Side-chain replacements in a nanobody against a PepSY domain-containing protein

Target, a PepSY domain-containing protein from the Bacteroidota/Chlorobiota group: MLDVKEATQVALSYFEDLYGEDAFSNVLLEEVEREEEDDTPYWLITIGFTETESEGPMGSLASNRRYKRFKVDAETGEVLSMKIRSVKNA

Starting nanobody, numbered sequentially along the chain: EVQLVESGGGTVQPGGSLRLSCEVSGTGVTILLYGWDRQAPGKQRELVATIVGDSKTFYADSVKGRFAISRDKDKNTVYLEMNNLKPEDTAVYYCDVLWRRRGSTRIHESWGQGTQVTVSS

Computed backbone of the complex, before any changes:
Amino acid sequence: MLDVKEATQVALSYFEDLYGEDAFSNVLLEEVEREEEDDTPYWLITIGFTETESEGPMGSLASNRRYKRFKVDAETGEVLSMKIRSVKNA
Amino acid sequence: EVQLVESGGGTVQPGGSLRLSCEVSGTGVTILLYGWDRQAPGKQRELVATIVGDSKTFYADSVKGRFAISRDKDKNTVYLEMNNLKPEDTAVYYCDVLWRRRGSTRIHESWGQGTQVTVSS
Repeated sequence: MLDVKEATQVALSYFEDLYGEDAFSNVLLEEVEREEEDDTPYWLITIGFTETESEGPMGSLASNRRYKRFKVDAETGEVLSMKIRSVKNA
Repeated sequence: EVQLVESGGGTVQPGGSLRLSCEVSGTGVTILLYGWDRQAPGKQRELVATIVGDSKTFYADSVKGRFAISRDKDKNTVYLEMNNLKPEDTAVYYCDVLWRRRGSTRIHESWGQGTQVTVSS
């Protein structure tokens, strides 16, 4: 059964495989929840990031963050879904 | 790149308490999560407690309700309060972190030298 460290590594590896190592910056682990459906445990891992434009001193880091939420099966380590996570309307 | 220094281990009687501390340092890195692992003689290393951000915590079933992980928000310091200790809690306890270098998505894991906790009557 995957612990939170293993689930986070799975989610980030999946993210890197889809988008590549250089596609985004300021990648952070934003939220983590453990949940269960039909006696099957899973992790919800929310990754925040900024697109690869330079963040330079004059850039606005906070205004350009995006979030993806990964559902990871805690028993198998399979990424069941990756969805857009928004902290606003959308 | 990331350095971790554990302290607070020792020998206590069953039912006793200990508080472990871990100072985390590193330049040009982002810490993704903090945790405590332990390894008892002849056993596999296991994750005991994890904290994400300021307050989201996870515990192994064997310690739930007895151990509490916390962070000092103003420092890179993580703590493990261990209460109602049992002989089966005897192990070397390691502070660990998942971290990445600025500008990279590659995740690394680091842990310190460990601190011994012994629970014996």

All structures were modeled, and every binding outcome is a prediction from those models rather than a measurement.

The first variant was L33I/L98F/I107L. Binder L33, in CDR1, lay against target K5, while in CDR3, L98 touched target K5, T8 and Q9 and I107 touched target L12. Computed against the starting design, the outcome was negative for binding, and the variant was dropped. It could not be placed reliably on the target. A branched isoleucine or a bulky phenylalanine may have fitted poorly beside the target helix, but no single replacement could be blamed.

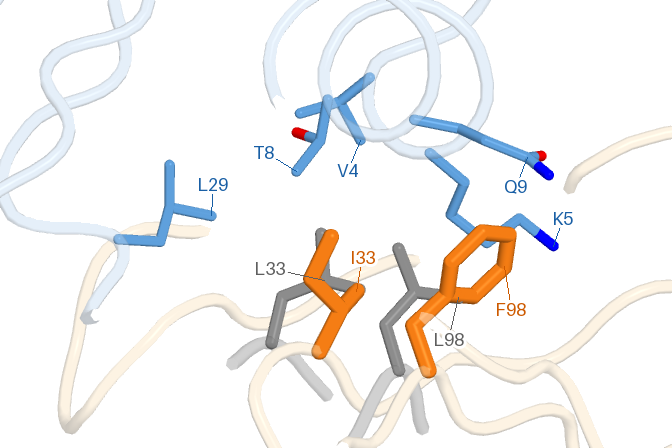
L33I and L98F near target K5, T8 and Q9, with old side chains gray, new ones orange and target residues blue. Throughout, dashed lines are the polar contacts of just the one model drawn; only those that persist from model to model count as bonds in the text.

Next came R100L/T105L/I107V, all in CDR3. Binder R100 rested on target V27 and hydrogen-bonded to its backbone, T105 grazed target E16, E21 and V27, and I107 touched target L12. Relative to the starting design, the variant greatly strengthened the predicted association and became the best design so far. L100 kept the V27 contact without the hydrogen bond, L105 settled against target F15, E16, E21 and V27, and V107 touched target Q9 and L12. Covering more nonpolar surface around F15 and V27 was a likely reason, though the three replacements shared the credit.

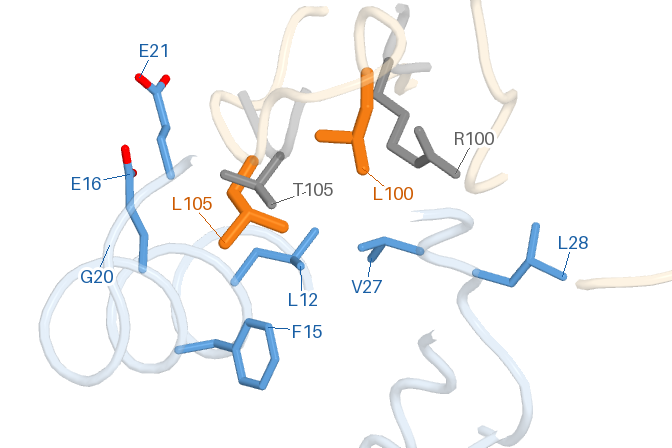
T105L and R100L near target L12, F15, E16, E21 and V27.

F58L/L100N/S104H was then scored. Binder F58, in CDR2, contacted target V4, V32 and W43, L100 touched target V27, and S104 hydrogen-bonded to target E21. The predicted verdict was neutral, and the variant was not kept. L58 lost V32 and N100 only brushed V27, but H104 hydrogen-bonded to both target E21 and D22, and binder L32, K56 and L98 picked up contacts. Gains and losses may have canceled.

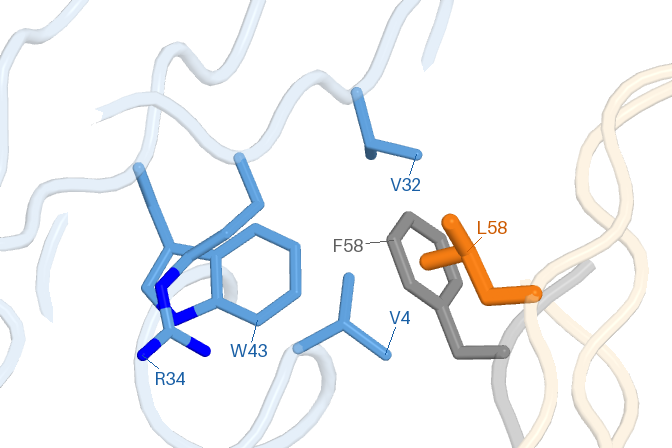
F58L near target V4, V32 and W43.

F58Y/G103M/S104E altered the same phenylalanine, along with binder G103, which skimmed target E21 and D22, and S104, the hydrogen-bond partner of E21. Against the best design so far, the computed outcome was negative for binding, so it was set aside. Y58 retained only target W43, M103 and E104 scarcely reached E21, and binder K56 lost its salt bridge to target E33. The added hydroxyl may have suited the nonpolar patch poorly, and E104 brought negative charge to an already acidic loop.

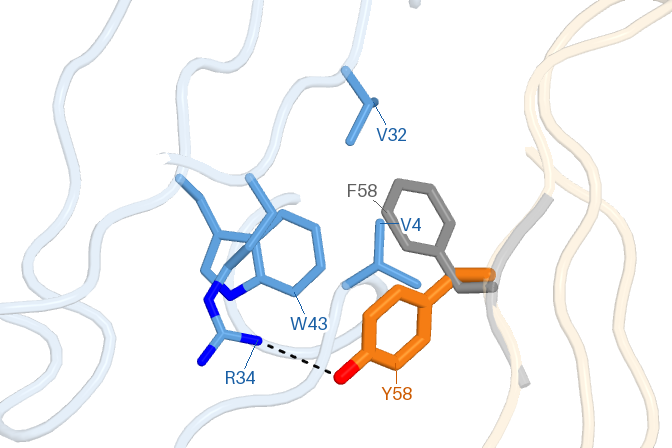
F58Y near target V4, V32 and W43.

L98K replaced a binder leucine that lay against target K5 and T8. Relative to the best design so far, it greatly weakened the predicted association and was discarded. The model gave no dependable binding arrangement. Lysine here would probably put a partly buried positive charge beside target K5 while removing a nonpolar contact.

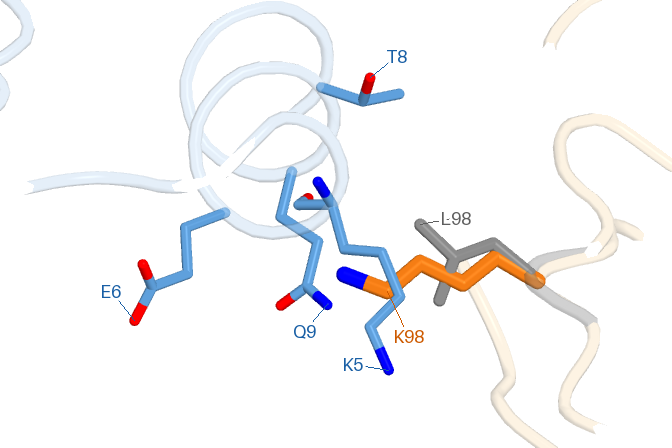
L98K, laid onto the earlier design's pose, near target K5, E6, T8 and Q9.

T30M was scored at a CDR1 position that made only glancing contact with target V27 and L28. The predicted verdict was neutral, and threonine stayed. M30 reached target L28, as did binder L32, but this extra contact, apparently at the rim of the interface, seemed to count for little.

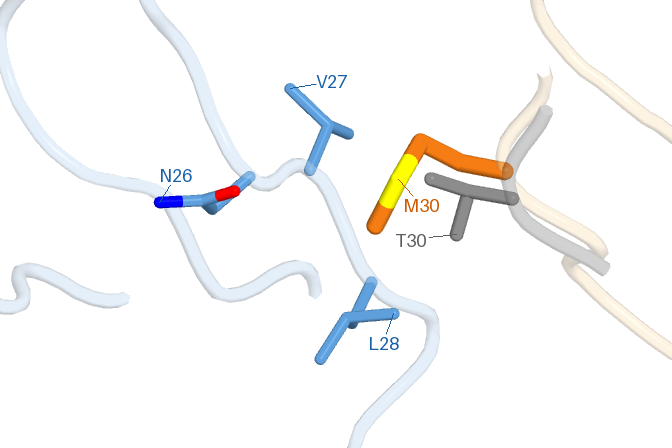
T30M near target N26, V27 and L28.

E109Y changed a CDR3 glutamate that formed a salt bridge with target K5. Computed against the best design so far, the outcome was positive for binding, and the replacement was carried forward. Y109 hydrogen-bonded to K5. Binder L105 gained a backbone-to-backbone hydrogen bond with target E21, L32 met target L28, and L98 met target Q9 as V107 left it. Binder D37 and D96 had paired with K5 from the start, so a third carboxylate may have been surplus, whereas tyrosine could keep a polar contact and help shield the lysine.

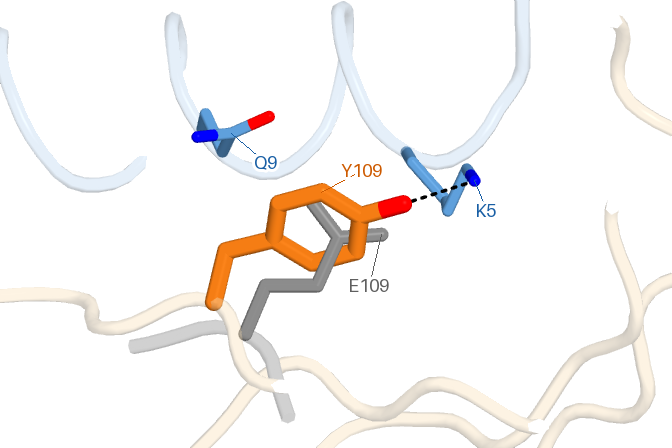
E109Y near target K5 and Q9.

In G103S/S104K/V107I, the original binder G103 hovered near target E21, D22 and F24, S104 grazed target E21, and V107 touched target L12. Relative to the best design so far, the predicted association hardly changed, and the variant was not adopted. S103 remained peripheral, K104 lay against E21 and formed a salt bridge with D22, and I107 touched target T8, Q9 and L12. An exposed salt bridge competes with water and may add little, but the contacts did not explain why the broader reach of I107 went unrewarded.

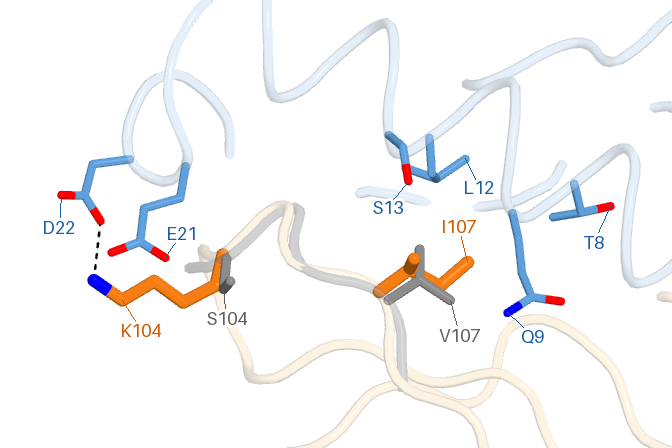
V107I and S104K near target T8, Q9, L12, E21 and D22.

K56R/D96Q/G103V was scored next. Binder K56 formed a salt bridge with target E33, D96 formed one with target K5, and G103 lightly touched the target loop around D22. The predicted verdict was a large loss, and nothing was kept. R56 preserved its salt bridge and added a hydrogen bond to the backbone of target V32, and V103 met target S25. However, Q96 offered K5 only a hydrogen bond, and binder L105 lost its packing against target E21. The missing charge at 96 was one plausible cause.

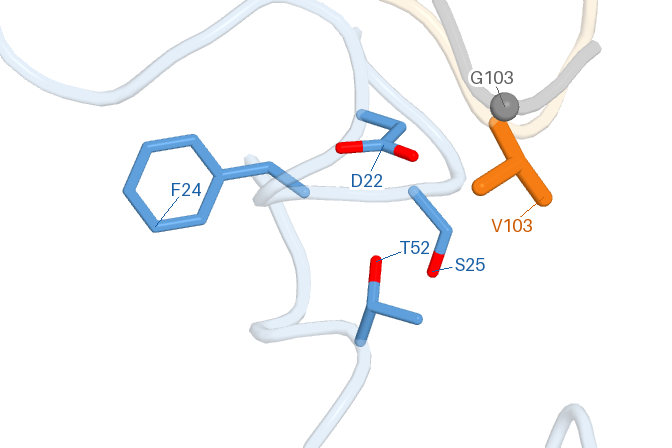
G103V near target D22, F24 and S25.

D96Q was then tried alone, replacing the aspartate paired with target K5. Against the best design so far, the computed outcome was strongly negative for binding, and aspartate was retained. Q96 still hydrogen-bonded to K5, but binder L32, F58 and L98 lost contact with target L28, V4 and Q9, respectively. This replacement was enough to account for the preceding loss. Unlike the charge at 109, the one at 96 appeared necessary to hold the enclosed lysine.

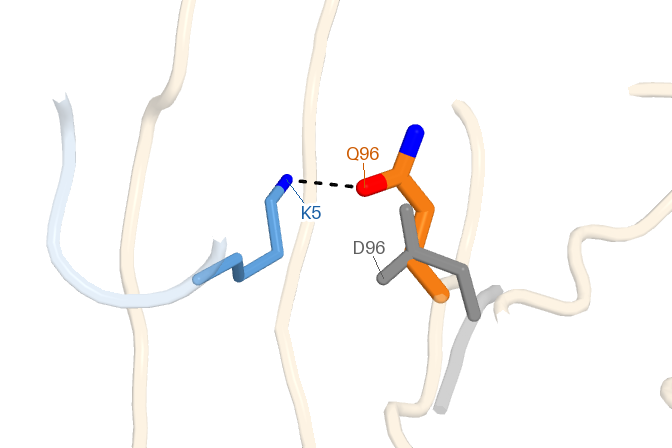
D96Q beside target K5.

D54E/R102D/R106G involved two binder residues with no consistent target contact, plus R106, which lay along target E16 and formed salt bridges with E16 and E21. Relative to the best design so far, the variant weakened the predicted association and was dropped. E54 and D102 stayed clear of the target, and G106 barely reached E16. Binder L105 also lost target F24 and its backbone hydrogen bond to E21. Removing the arginine seemed the likeliest cause.

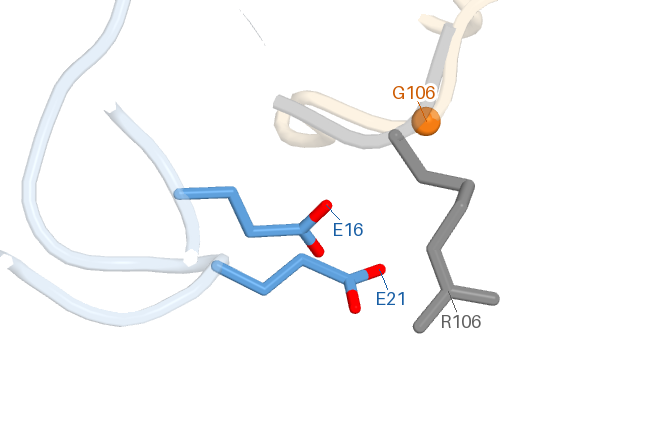
R106G near target E16 and E21.

K56A was scored, shortening the CDR2 lysine paired with target E33. The predicted verdict was a loss, so lysine stayed. A56 made no lasting contact, and farther away, binder L105 lost its backbone bond to target E21 and R106 its packing against target E16. The salt bridge probably secured one edge of the interface.

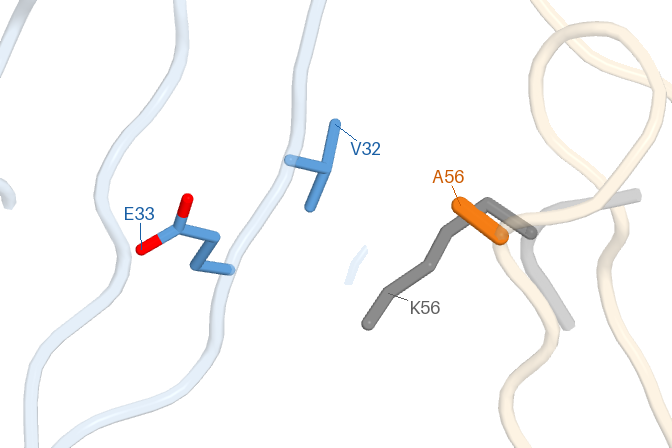
K56A near target V32 and E33.

R106Y replaced only the binder arginine that bridged target E16 and E21. Computed against the best design so far, the outcome was negative for binding, and it was not kept. Y106 did not engage the target, and binder L105 again lost target F24 and the backbone bond to E21. Since glycine and tyrosine showed the same pattern, a long, positive side chain seemed to matter more than bulk, perhaps by steadying its neighbor as well.

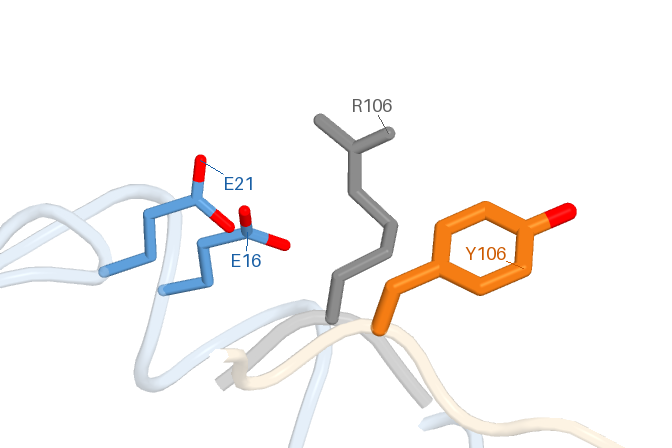
R106Y near target E16 and E21.

L100G/S104D/L105G followed. Binder L100 touched target V27, S104 grazed target E21, and L105 nestled among target F15, E16, E21, F24 and V27 while bonding to the E21 backbone. Relative to the best design so far, the variant greatly weakened the predicted association and was rejected. G100 lost contact, D104 skimmed target F24, S25 and N26, and G105 held only a backbone hydrogen bond, now to F24. Two glycines probably left the nonpolar patch uncovered and made CDR3 more flexible, and the aspartate may have been repelled by the acidic loop.

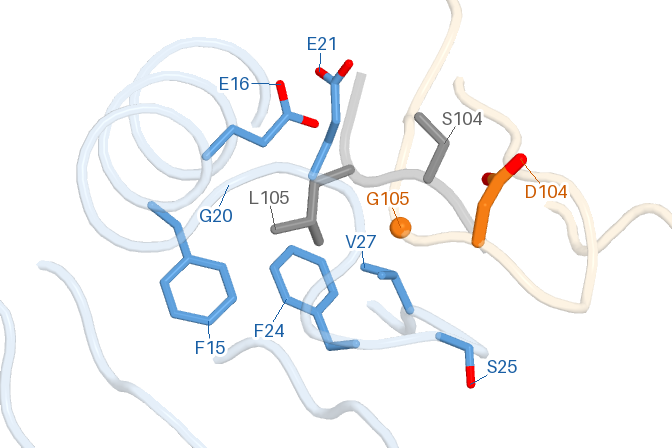
L105G and S104D near target F15, E16, E21, F24 and V27.

L32Q/S55T/R102D was then scored. Binder L32, in CDR1, rested against target L28 and L29, whereas S55 and R102 had no regular target partners. The predicted verdict was a gain, and this became the best design so far. Q32 kept the L28 contact and hydrogen-bonded to the backbone of target V27 and L29. Binder L100 gained target L12, and V107 gained target Q9. A glutamine amide can both donate and accept hydrogen bonds, which suits the exposed edge of a strand. That was the likeliest explanation, as T55 and D102 did not contact the target, although Q32 was not tested alone.

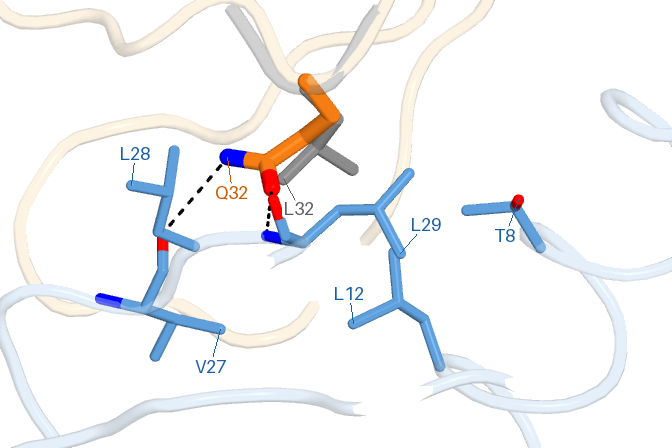
L32Q near target V27, L28 and L29.

In L33A/T50S/S104P, the original binder L33 touched target K5 and T8, T50 touched target V4, and S104 lay against and hydrogen-bonded to target E21. Against the best design so far, the computed outcome was strongly negative for binding, and the variant was discarded. No trustworthy complex emerged. The smaller residues may have left gaps beside the target helix, and proline may have distorted CDR3, but these effects could not be separated.

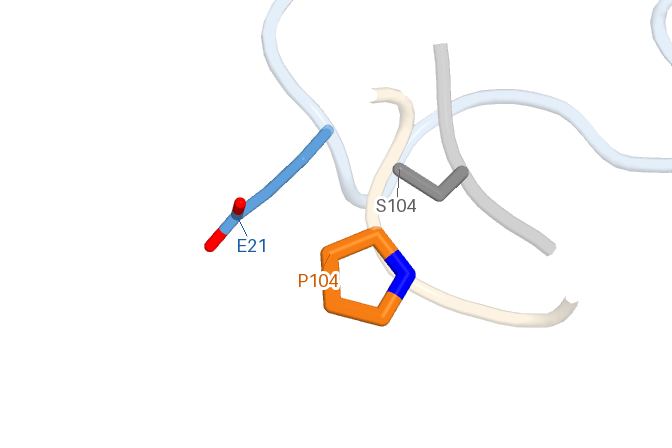
S104P beside target E21.

Q32N/L100Q/L105Q changed the binder glutamine bonded to the backbone of target V27 and L29, the leucine on target L12 and V27, and the leucine among target F15, E16, E21, F24 and V27. Relative to the best design so far, it greatly weakened the predicted association and was dropped. N32, one carbon shorter, lost both hydrogen bonds, and Q100 only brushed target V27 and L28. Q105 bonded to the backbone of target G20 and E21 but gave up F15, E16 and F24. Because an earlier variant had tolerated asparagine at 100, the replacements at 32 and 105 were the stronger suspects.

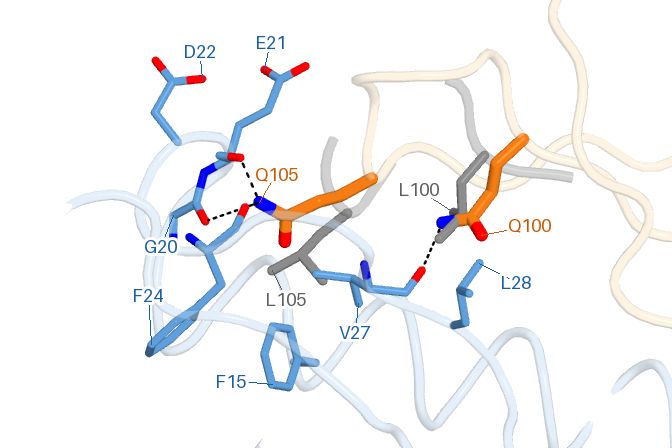
L105Q and L100Q near target F15, G20, E21, F24 and V27.

F58L/R106Y/Y109I was scored as well. Binder F58 contacted target V4, V32 and W43, R106 paired with target E16 and E21, and Y109 both lay against and hydrogen-bonded to target K5. The predicted verdict was a large loss, and the variant was not kept. L58 retained all three contacts, but Y106 disengaged, I109 touched K5 without a hydrogen bond, and binder K56 lost its salt bridge to target E33. R106Y had been unfavorable alone, and the lost polar contacts with K5 and E33 may have deepened the effect.

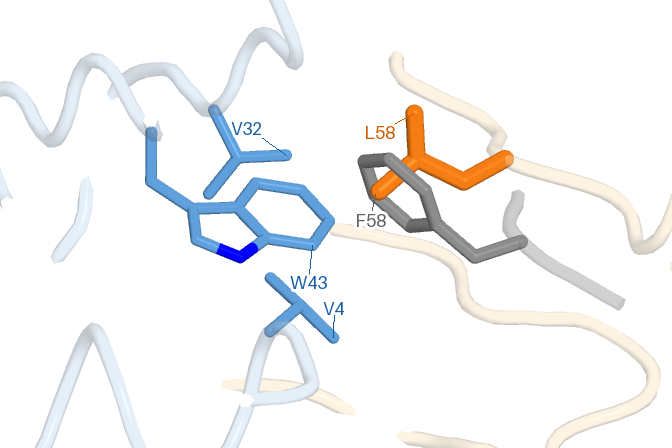
F58L near target V4, V32 and W43.

The best design overall carried L32Q/S55T/R100L/R102D/T105L/I107V/E109Y. It was predicted to bind far better than the starting nanobody, and its interface was modeled with confidence.

Final sequence: EVQLVESGGGTVQPGGSLRLSCEVSGTGVTIQLYGWDRQAPGKQRELVATIVGDTKTFYADSVKGRFAISRDKDKNTVYLEMNNLKPEDTAVYYCDVLWLRDGSLRVHYSWGQGTQVTVSS

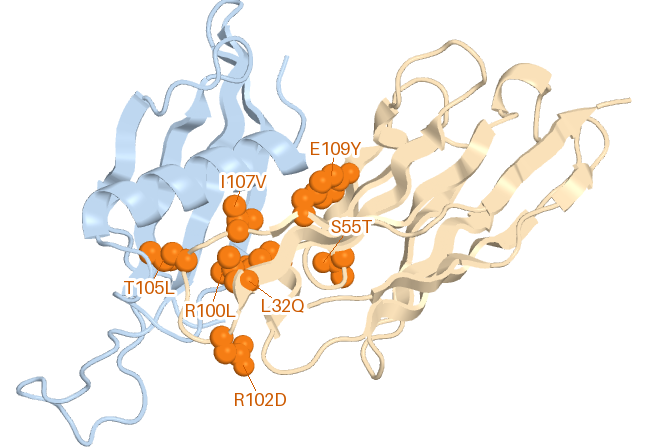
The whole final complex, with the target pale blue, the binder pale orange and side chains that differ from the start as orange spheres.

The predictions favored a binder that surrounded target K5, with acidic D96 and framework D37 for charge pairing, tyrosine at 109 for a hydrogen bond, and leucines at 33 and 98 against the helix. They also favored leucine at binder 105 in the patch around target F15, F24 and V27, flanked by nonpolar residues at 100 and 107. Binder F58 covered target V4, V32 and W43, though leucine could make the same contacts. Glutamine at binder 32 suited the target backbone at V27 and L29, while positive residues at 56 and 106 matched target E33 and the E16/E21 pair.

The clearest things to avoid, according to the models, were neutralizing binder 96, placing lysine at 98, and removing the positive charge at 56 or 106. Combined variants also argued, less directly, against glycine or glutamine at 105 and an acidic residue at 104. Extra peripheral contacts, such as those from methionine at 30 or lysine at 104, came with no predicted benefit.